The surface this antibody covers on its target, a DUF3768 domain-containing protein from Hyphomicrobiales, is made of helices, neighbouring strand residues and a short stretch of loop. It mixes hydrophobic side chains with polar ones. The structures here are computed, and every effect on binding is a model's presumably sensible guess, never a measurement.

Target sequence: MSNDPAIVAKIRELNDQLRTTATGGKIVIVGALSGQPLSEHAAALSHVRRFDKFDEGNDPYGEHDFGAFEIDGQRYHWKIDYFALDEMSGSEHPEDPNVTVRVLSIYYAEDQ

Starting antibody variable domains: VH: EVQLVESGGGLVQPGGSLRLSCAASGFTISDYDMTWVRQAPGKGLEWVSVIYKDGKTYYADSVKGRFTISRHNSKNTLFLQMNSLRAEDTAVYYCARLTGDGVMDVWGQGTTVTVSS VL: DIQMTQSPSSLSASVGDRVTITCRASQSIDLYLNWYQQKPGKAPKLLIFAAPLLETGAPSRFSGSGSGTDFTLTISSLQPEDFATYYCQQNYNYPPWTFGQGTKLEIK

Predicted complex (target, then binder):
């Protein structure tokens, strides 16, 4: 449906911008990870920022909206969700930052 | 509940000395890096000194050689010995607990130091 | 030393407004940027750390963004209790850890 290469490229650009520079959206810690020390939150974010292991298995549509990583045997996920400006429903235009609230969540893999 | 309470501030003449105390409760002071931050009247925040868990200390250039940070683990208390005080040392002095390298997650209420003739 | 410059130095806003405060570092500090809130007569309180991460218990209307040299603090809908002075602070590597000069947010 929304497989237009230009739209996908724009979504990827906005997602990469949020992930690597913490701009254009919100970054939140959720699940059991939220109860852990701030140093663990900062370490997890550092890994998310440096994440580059996208492949056809974890990124089949090229949006760069999900990844998994490990620190000292603990498994983490991050994902990006696209909300409408009210943050209560999904955005119909994820490529348009004027109508989208982009949220990157970081959490333990077992919490998914 | 985690808390820091400073004491020992007061009025002192230039060239004088004061010793500030910071009593910690709800956590063990030796498990954390600890720091002092000051705020001159109507001014912003200025980092003053840190003591790391391993006992290493560092100082802002403005206070090196005059101030000494220390802690007494059995009393769960941080100290700042201030010597050769100057008018520009006039400030509210806060102690703070560090989480990670330089993130100040718990602050005391502050103690006021006034250096005046 | 890494110098931190906040803008604006002060601003007036009404309850319900969206407010943005900026902080610029004199060199790249990666994501090592924290925000503190200080109410009159009170100690500073950690609000945001590691650029975008909200401290436990801080209201979700606060958000941080940026990396490298340019950072922002946003309050999405200003509340009466948000009138305070806000400070950014870098914790890149080792001391000295420097603060911005502060931004005083006043009620209009």

The prefixes H: and L: mark the antibody's heavy and light chains, each numbered sequentially, and unprefixed residues belong to the target. Each step is compared with the working design, the best one so far.

What happens with L:Ala50Val in CDR-L2? It is predicted to diminish binding. The alanine only grazes Ala42 and Leu45, and with valine the model cannot place the antibody reliably. A branched side chain may be too bulky this close to the helix.

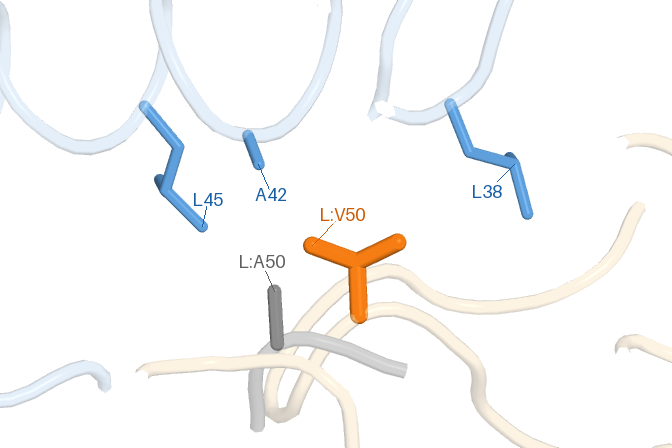
L:Ala50Val near Leu38, Ala42 and Leu45, with the old side chain gray, the new one orange and target residues blue. Each close-up shows one of several predicted models, with close polar atoms joined by dashes; some don't hold up in repeat predictions, and the text doesn't count them.

How does L:Phe49Leu fare together with L:Ala50Gly? The pair is predicted to diminish binding sharply. L:Phe49, a framework residue beside CDR-L2, rests against Leu38 and His41, and the variant has no dependable bound structure. Losing the ring or loosening the backbone with glycine could each be responsible.

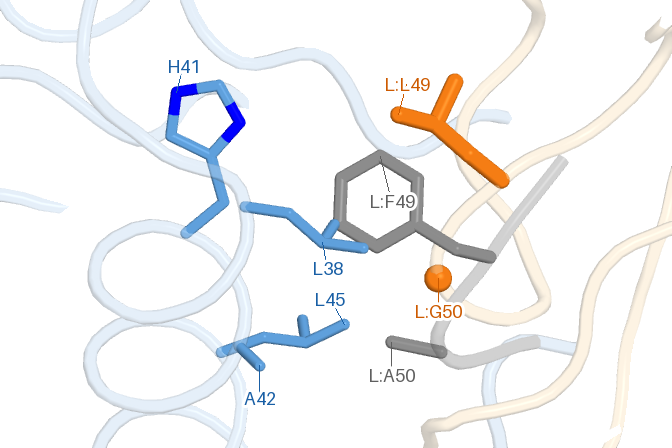
L:Phe49Leu and L:Ala50Gly with Leu38, His41, Ala42 and Leu45.

What about L:Leu31Val in CDR-L1 with L:Thr56Gln in CDR-L2? Binding is predicted to diminish. The leucine lies against Leu45 and Arg49, while the threonine just brushes Ser34. Valine may be too short to fill the leucine's place, but the modelled complex is uncertain and neither change is isolated.

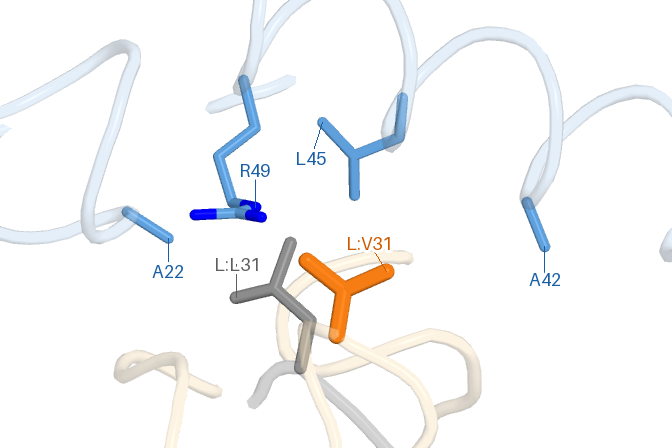
L:Leu31Val with Ala22, Ala42, Leu45 and Arg49.

What does L:Phe49Asn do? This change is predicted to diminish binding greatly, and no convincing arrangement emerges. A small polar amide is presumably a poor substitute for the broad ring that covers Leu38 and His41.

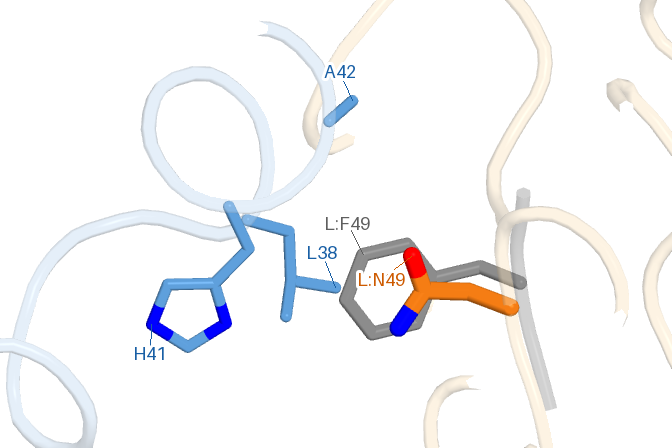
L:Phe49Asn with Leu38, His41 and Ala42.

What follows from H:Thr99Gly in CDR-H3 and L:Leu53Val in CDR-L2? Predicted binding diminishes steeply. The threonine meets Leu38, and the leucine nestles among Ile29, His41 and Leu45. Both changes strip away packing surface, which may be why the model finds no settled fit.

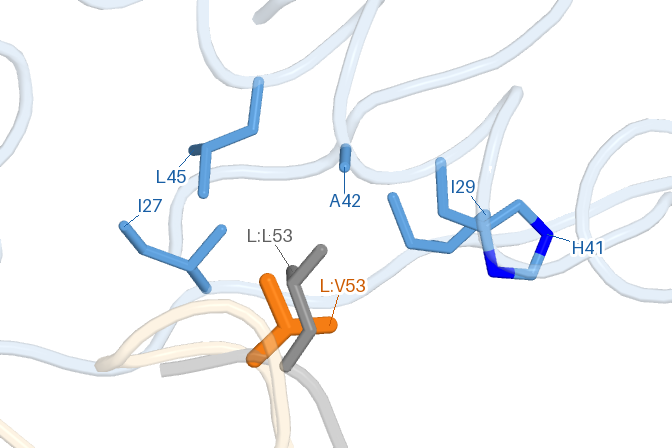
L:Leu53Val with Ile27, Ile29, His41, Ala42 and Leu45.

And H:Asp105Gly in CDR-H3 combined with L:Phe49Ile? Together they are predicted to diminish binding severely, leaving the antibody's placement in doubt. The aspartate hardly reaches Leu38, so the lost ring against Leu38 and His41 is the likelier cause, though glycine could also unsettle the heavy-chain loop.

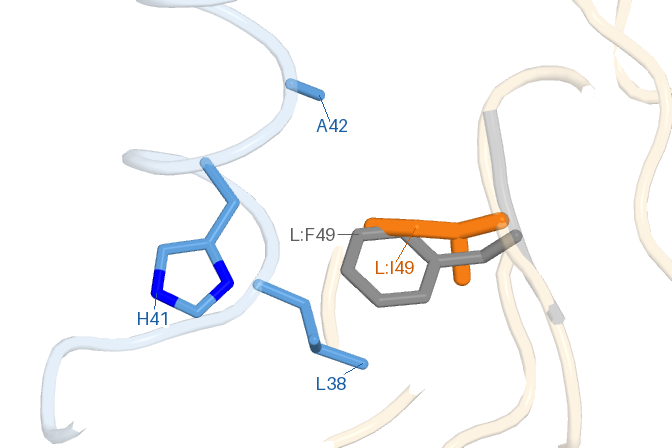
L:Phe49Ile with Leu38, His41 and Ala42.

How do L:Leu31Ile and L:Leu53Asn behave together? The model predicts greatly diminished binding and offers no trustworthy complex. Both leucines lean on Leu45. One change reshapes that packing and the other brings a polar group toward Ile29, so either could be at fault.

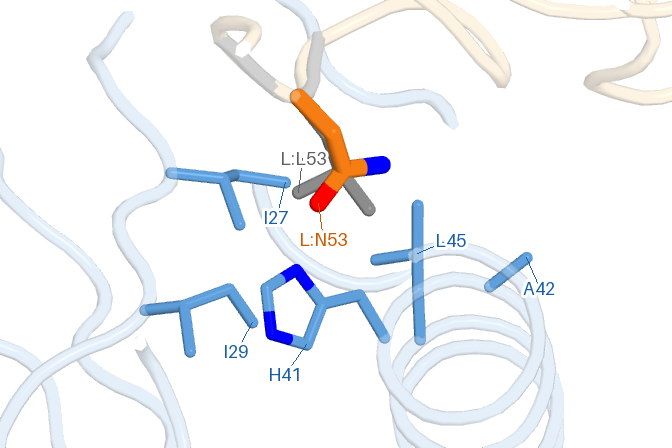
L:Leu53Asn, laid onto the earlier design's pose, with Ile27, Ile29, His41, Ala42 and Leu45.

What comes of L:Leu31Phe? It is predicted to boost binding and joins the working design. The ring keeps the leucine's contacts with Leu45 and Arg49 and extends to Thr20, Thr21 and Ala22, apparently filling space between these parts of the target. Elsewhere, L:Glu55 comes to rest on Leu38.

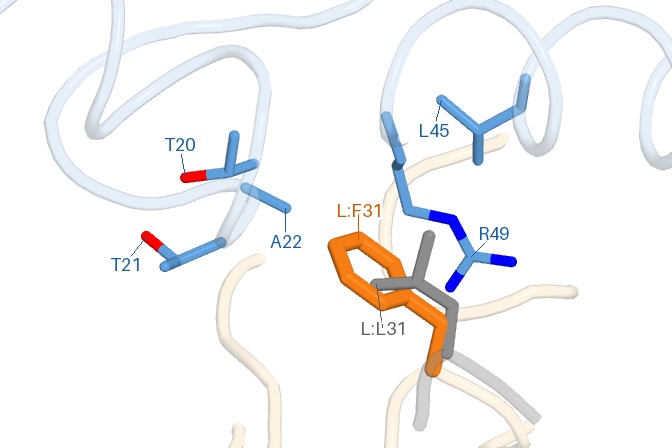
L:Leu31Phe with Thr20, Thr21, Ala22, Leu45 and Arg49.

What is the effect of L:Leu53Asp? It is predicted to diminish binding drastically, with no reliable structure for the complex. Aspartate would put a charge where leucine sits among Ile29, His41 and Leu45, and this largely hydrophobic site probably cannot repay the cost of shedding its water.

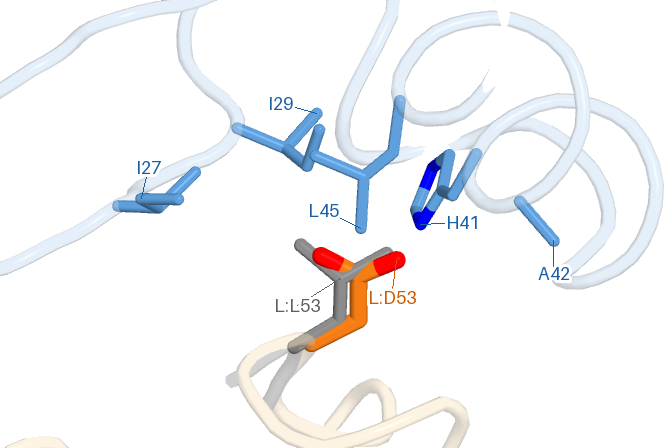
L:Leu53Asp, laid onto the earlier design's pose, with Ile27, Ile29, His41, Ala42 and Leu45.

What if L:Phe49Ile is paired with L:Leu53Phe? Binding is predicted to diminish markedly. Both original residues touch His41, and moving the ring from one position to the other yields no credible fit. Hydrophobic character alone seems insufficient, so shape probably matters too.

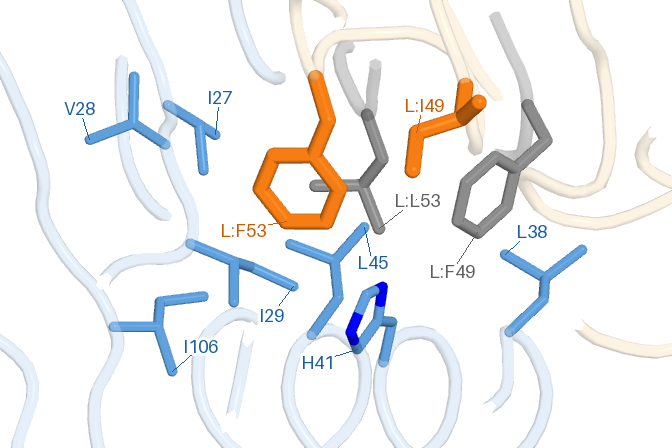
L:Leu53Phe and L:Phe49Ile with Ile27, Val28, Ile29, Leu38, His41, Leu45 and Ile106.

Where does L:Phe31Ile lead? To a prediction of strongly diminished binding. Isoleucine keeps Leu45 and Arg49 and adds Ser46, but gives up Thr20, Thr21 and Ala22.

The nearby framework shifts as well. L:Gly66 moves its backbone hydrogen bond from Ala22 to Thr21, and L:Ser67 loses its bond to the Thr21 backbone. L:Glu55 also leaves Leu38. New packing by L:Ala50 on Ala42 and L:Ser65 on Ala22 evidently does not compensate.

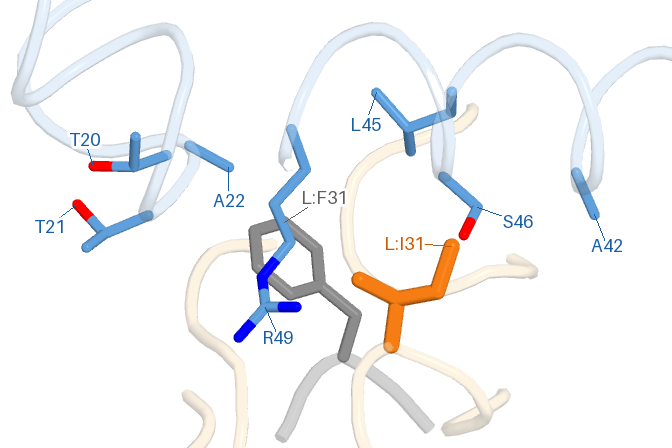
L:Phe31Ile with Thr20, Thr21, Ala22, Ala42, Leu45, Ser46 and Arg49.

How do L:Pro52Val and L:Leu53Val, neighbours in CDR-L2, work out? They are predicted to diminish binding substantially. The proline fits against Ala22, Ile27 and Leu45, and the leucine extends that patch to Ile29 and His41. The valines give no clear binding mode, perhaps because the loop loses both stiffness and reach.

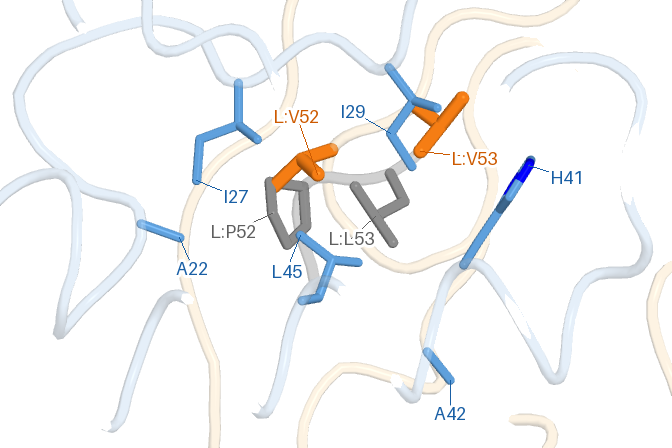
L:Leu53Val and L:Pro52Val with Ala22, Ile27, Ile29, His41, Ala42 and Leu45.

What does H:Asp105Glu bring? It is predicted to boost binding, so the working design takes it on. Glutamate keeps the charge on a longer side chain, yet like aspartate it only skims Leu38. The contacts do not explain the gain.

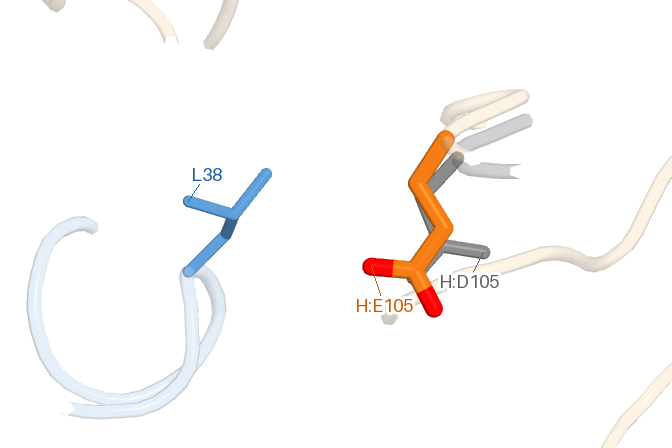
H:Asp105Glu with Leu38.

What happens when H:Thr99Ser accompanies L:Tyr94Glu in CDR-L3? Predicted binding gets a boost, and both changes are kept. Serine trades the threonine's packing on Leu38 for a hydrogen bond to the Ser39 backbone, while L:Phe31 slips off Leu45. Neither residue at L:94 holds a lasting target contact. The new bond may help, but the credit cannot be divided.

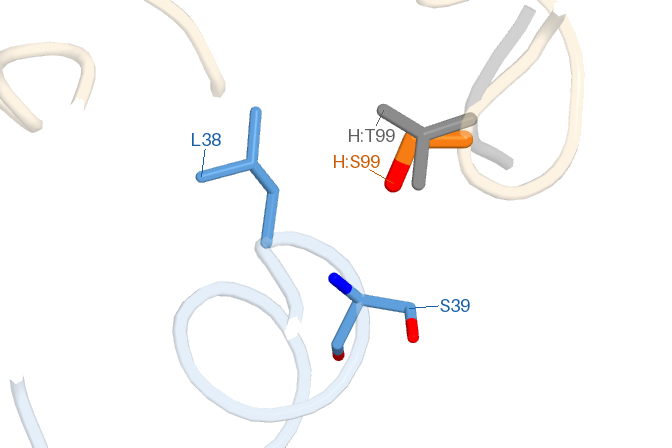
H:Thr99Ser with Leu38 and Ser39.

How does L:Phe49Ile fare alone? It is predicted to diminish binding heavily. Isoleucine still meets Leu38 but loses His41. Added contacts from H:Ser99 to Leu38, L:Phe31 to Leu45 and L:Leu53 to Ile27 do not make up for it, which suggests the ring's reach to the histidine matters.

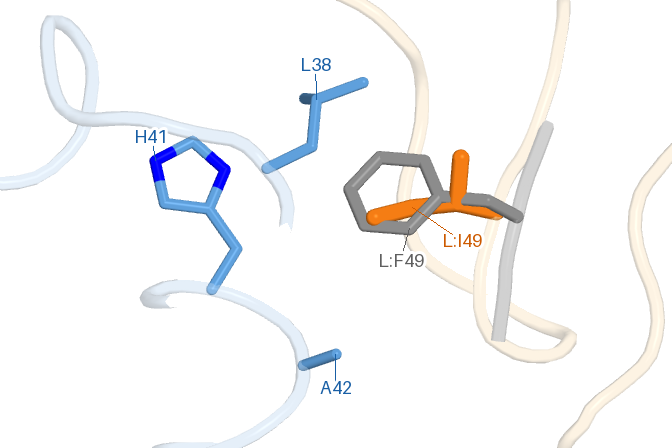
L:Phe49Ile with Leu38, His41 and Ala42.

What about H:Gly102Asn in CDR-H3 with L:Glu55Leu in CDR-L2? The pair is predicted to boost binding and enters the working design. Leucine, like glutamate, lies against Leu38 and is plausibly the better partner for that hydrophobic side chain. H:102 has no persistent target contact before or after, but neighbouring H:Asp101 now meets Ser39, and L:Phe31 regains Leu45. Either change could contribute.

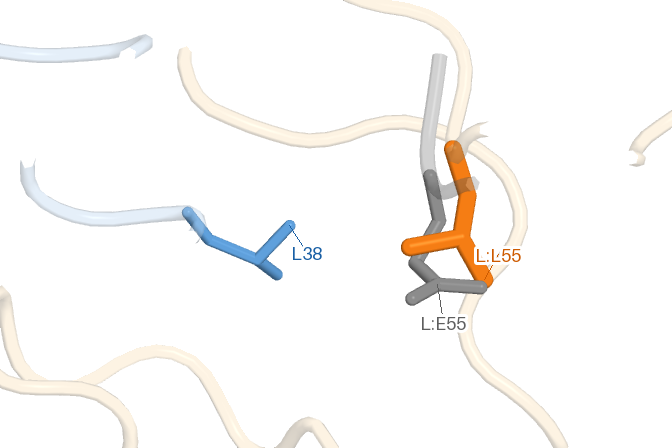
L:Glu55Leu with Leu38.

What results from H:Glu105Asn together with L:Leu55Glu? Binding is predicted to diminish considerably. Asparagine sits more fully against Leu38 than the heavy-chain glutamate does, and L:55 keeps its contact there. Returning a charge to L:55 may be costly, as may removing one from H:105, and this step cannot separate the two.

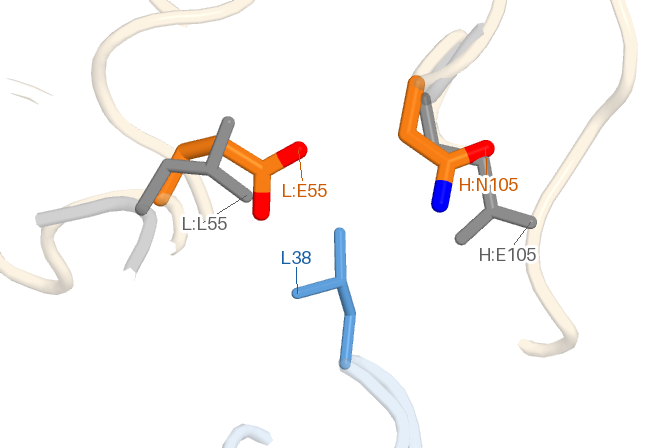
L:Leu55Glu and H:Glu105Asn with Leu38.

What does L:Thr56Ser do? Predicted binding stays about level, and the working design keeps threonine. By this point the threonine forms a hydrogen bond to the Ser34 backbone, whereas serine makes only glancing contact with that residue. The bond seems to add little.

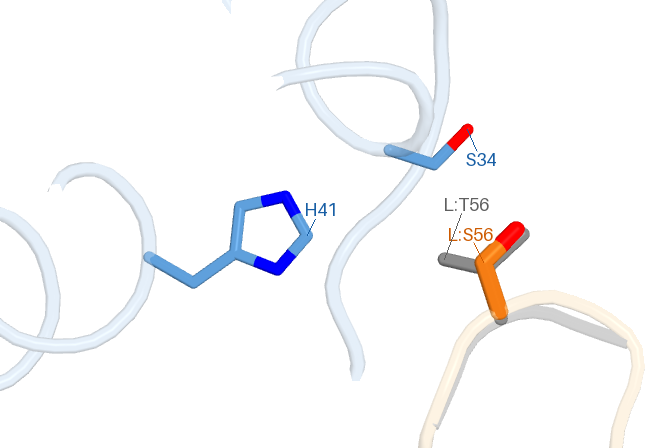
L:Thr56Ser with Ser34 and His41.

The best design overall carries L:Leu31Phe, L:Glu55Leu, L:Tyr94Glu, H:Thr99Ser, H:Gly102Asn and H:Asp105Glu. It is predicted to bind far better than the starting antibody, and its interface is modelled with confidence.

Final sequence: VH: EVQLVESGGGLVQPGGSLRLSCAASGFTISDYDMTWVRQAPGKGLEWVSVIYKDGKTYYADSVKGRFTISRHNSKNTLFLQMNSLRAEDTAVYYCARLSGDNVMEVWGQGTTVTVSS VL: DIQMTQSPSSLSASVGDRVTITCRASQSIDFYLNWYQQKPGKAPKLLIFAAPLLLTGAPSRFSGSGSGTDFTLTISSLQPEDFATYYCQQNYNEPPWTFGQGTKLEIK

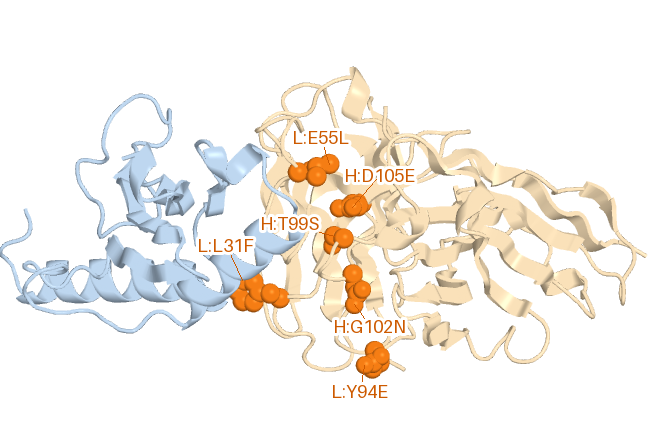
The whole final complex, with the target pale blue, the antibody pale orange and side chains that differ from the start as orange spheres.

For this target, the predictions favor an interface carried mainly by hydrophobic light-chain residues. They call for phenylalanine at L:31 to span Thr21, Ala22, Leu45 and Arg49, and another at L:49 to cover Leu38 and His41. Between these sites, L:Pro52 and L:Leu53 cover Ile27, Ile29 and Leu45, with a small alanine at L:50.

Polar contacts border this patch: a salt bridge from L:Asp30 to Arg49, and hydrogen bonds from L:Gly66 and L:Ser67 to the backbone of Ala22 and Thr21, respectively. These residues remain in the final interface but are never varied. Near Leu38, the predictions prefer glutamate to aspartate at H:105 and lean toward leucine at L:55, though the latter is only changed alongside other residues. Threonine or serine serves at L:56.

The predictions argue against giving up either aromatic ring, putting valine at L:50 or placing a negative charge at L:53. Shorter, polar or bulkier replacements for L:Leu53 also fare badly in every combination tried.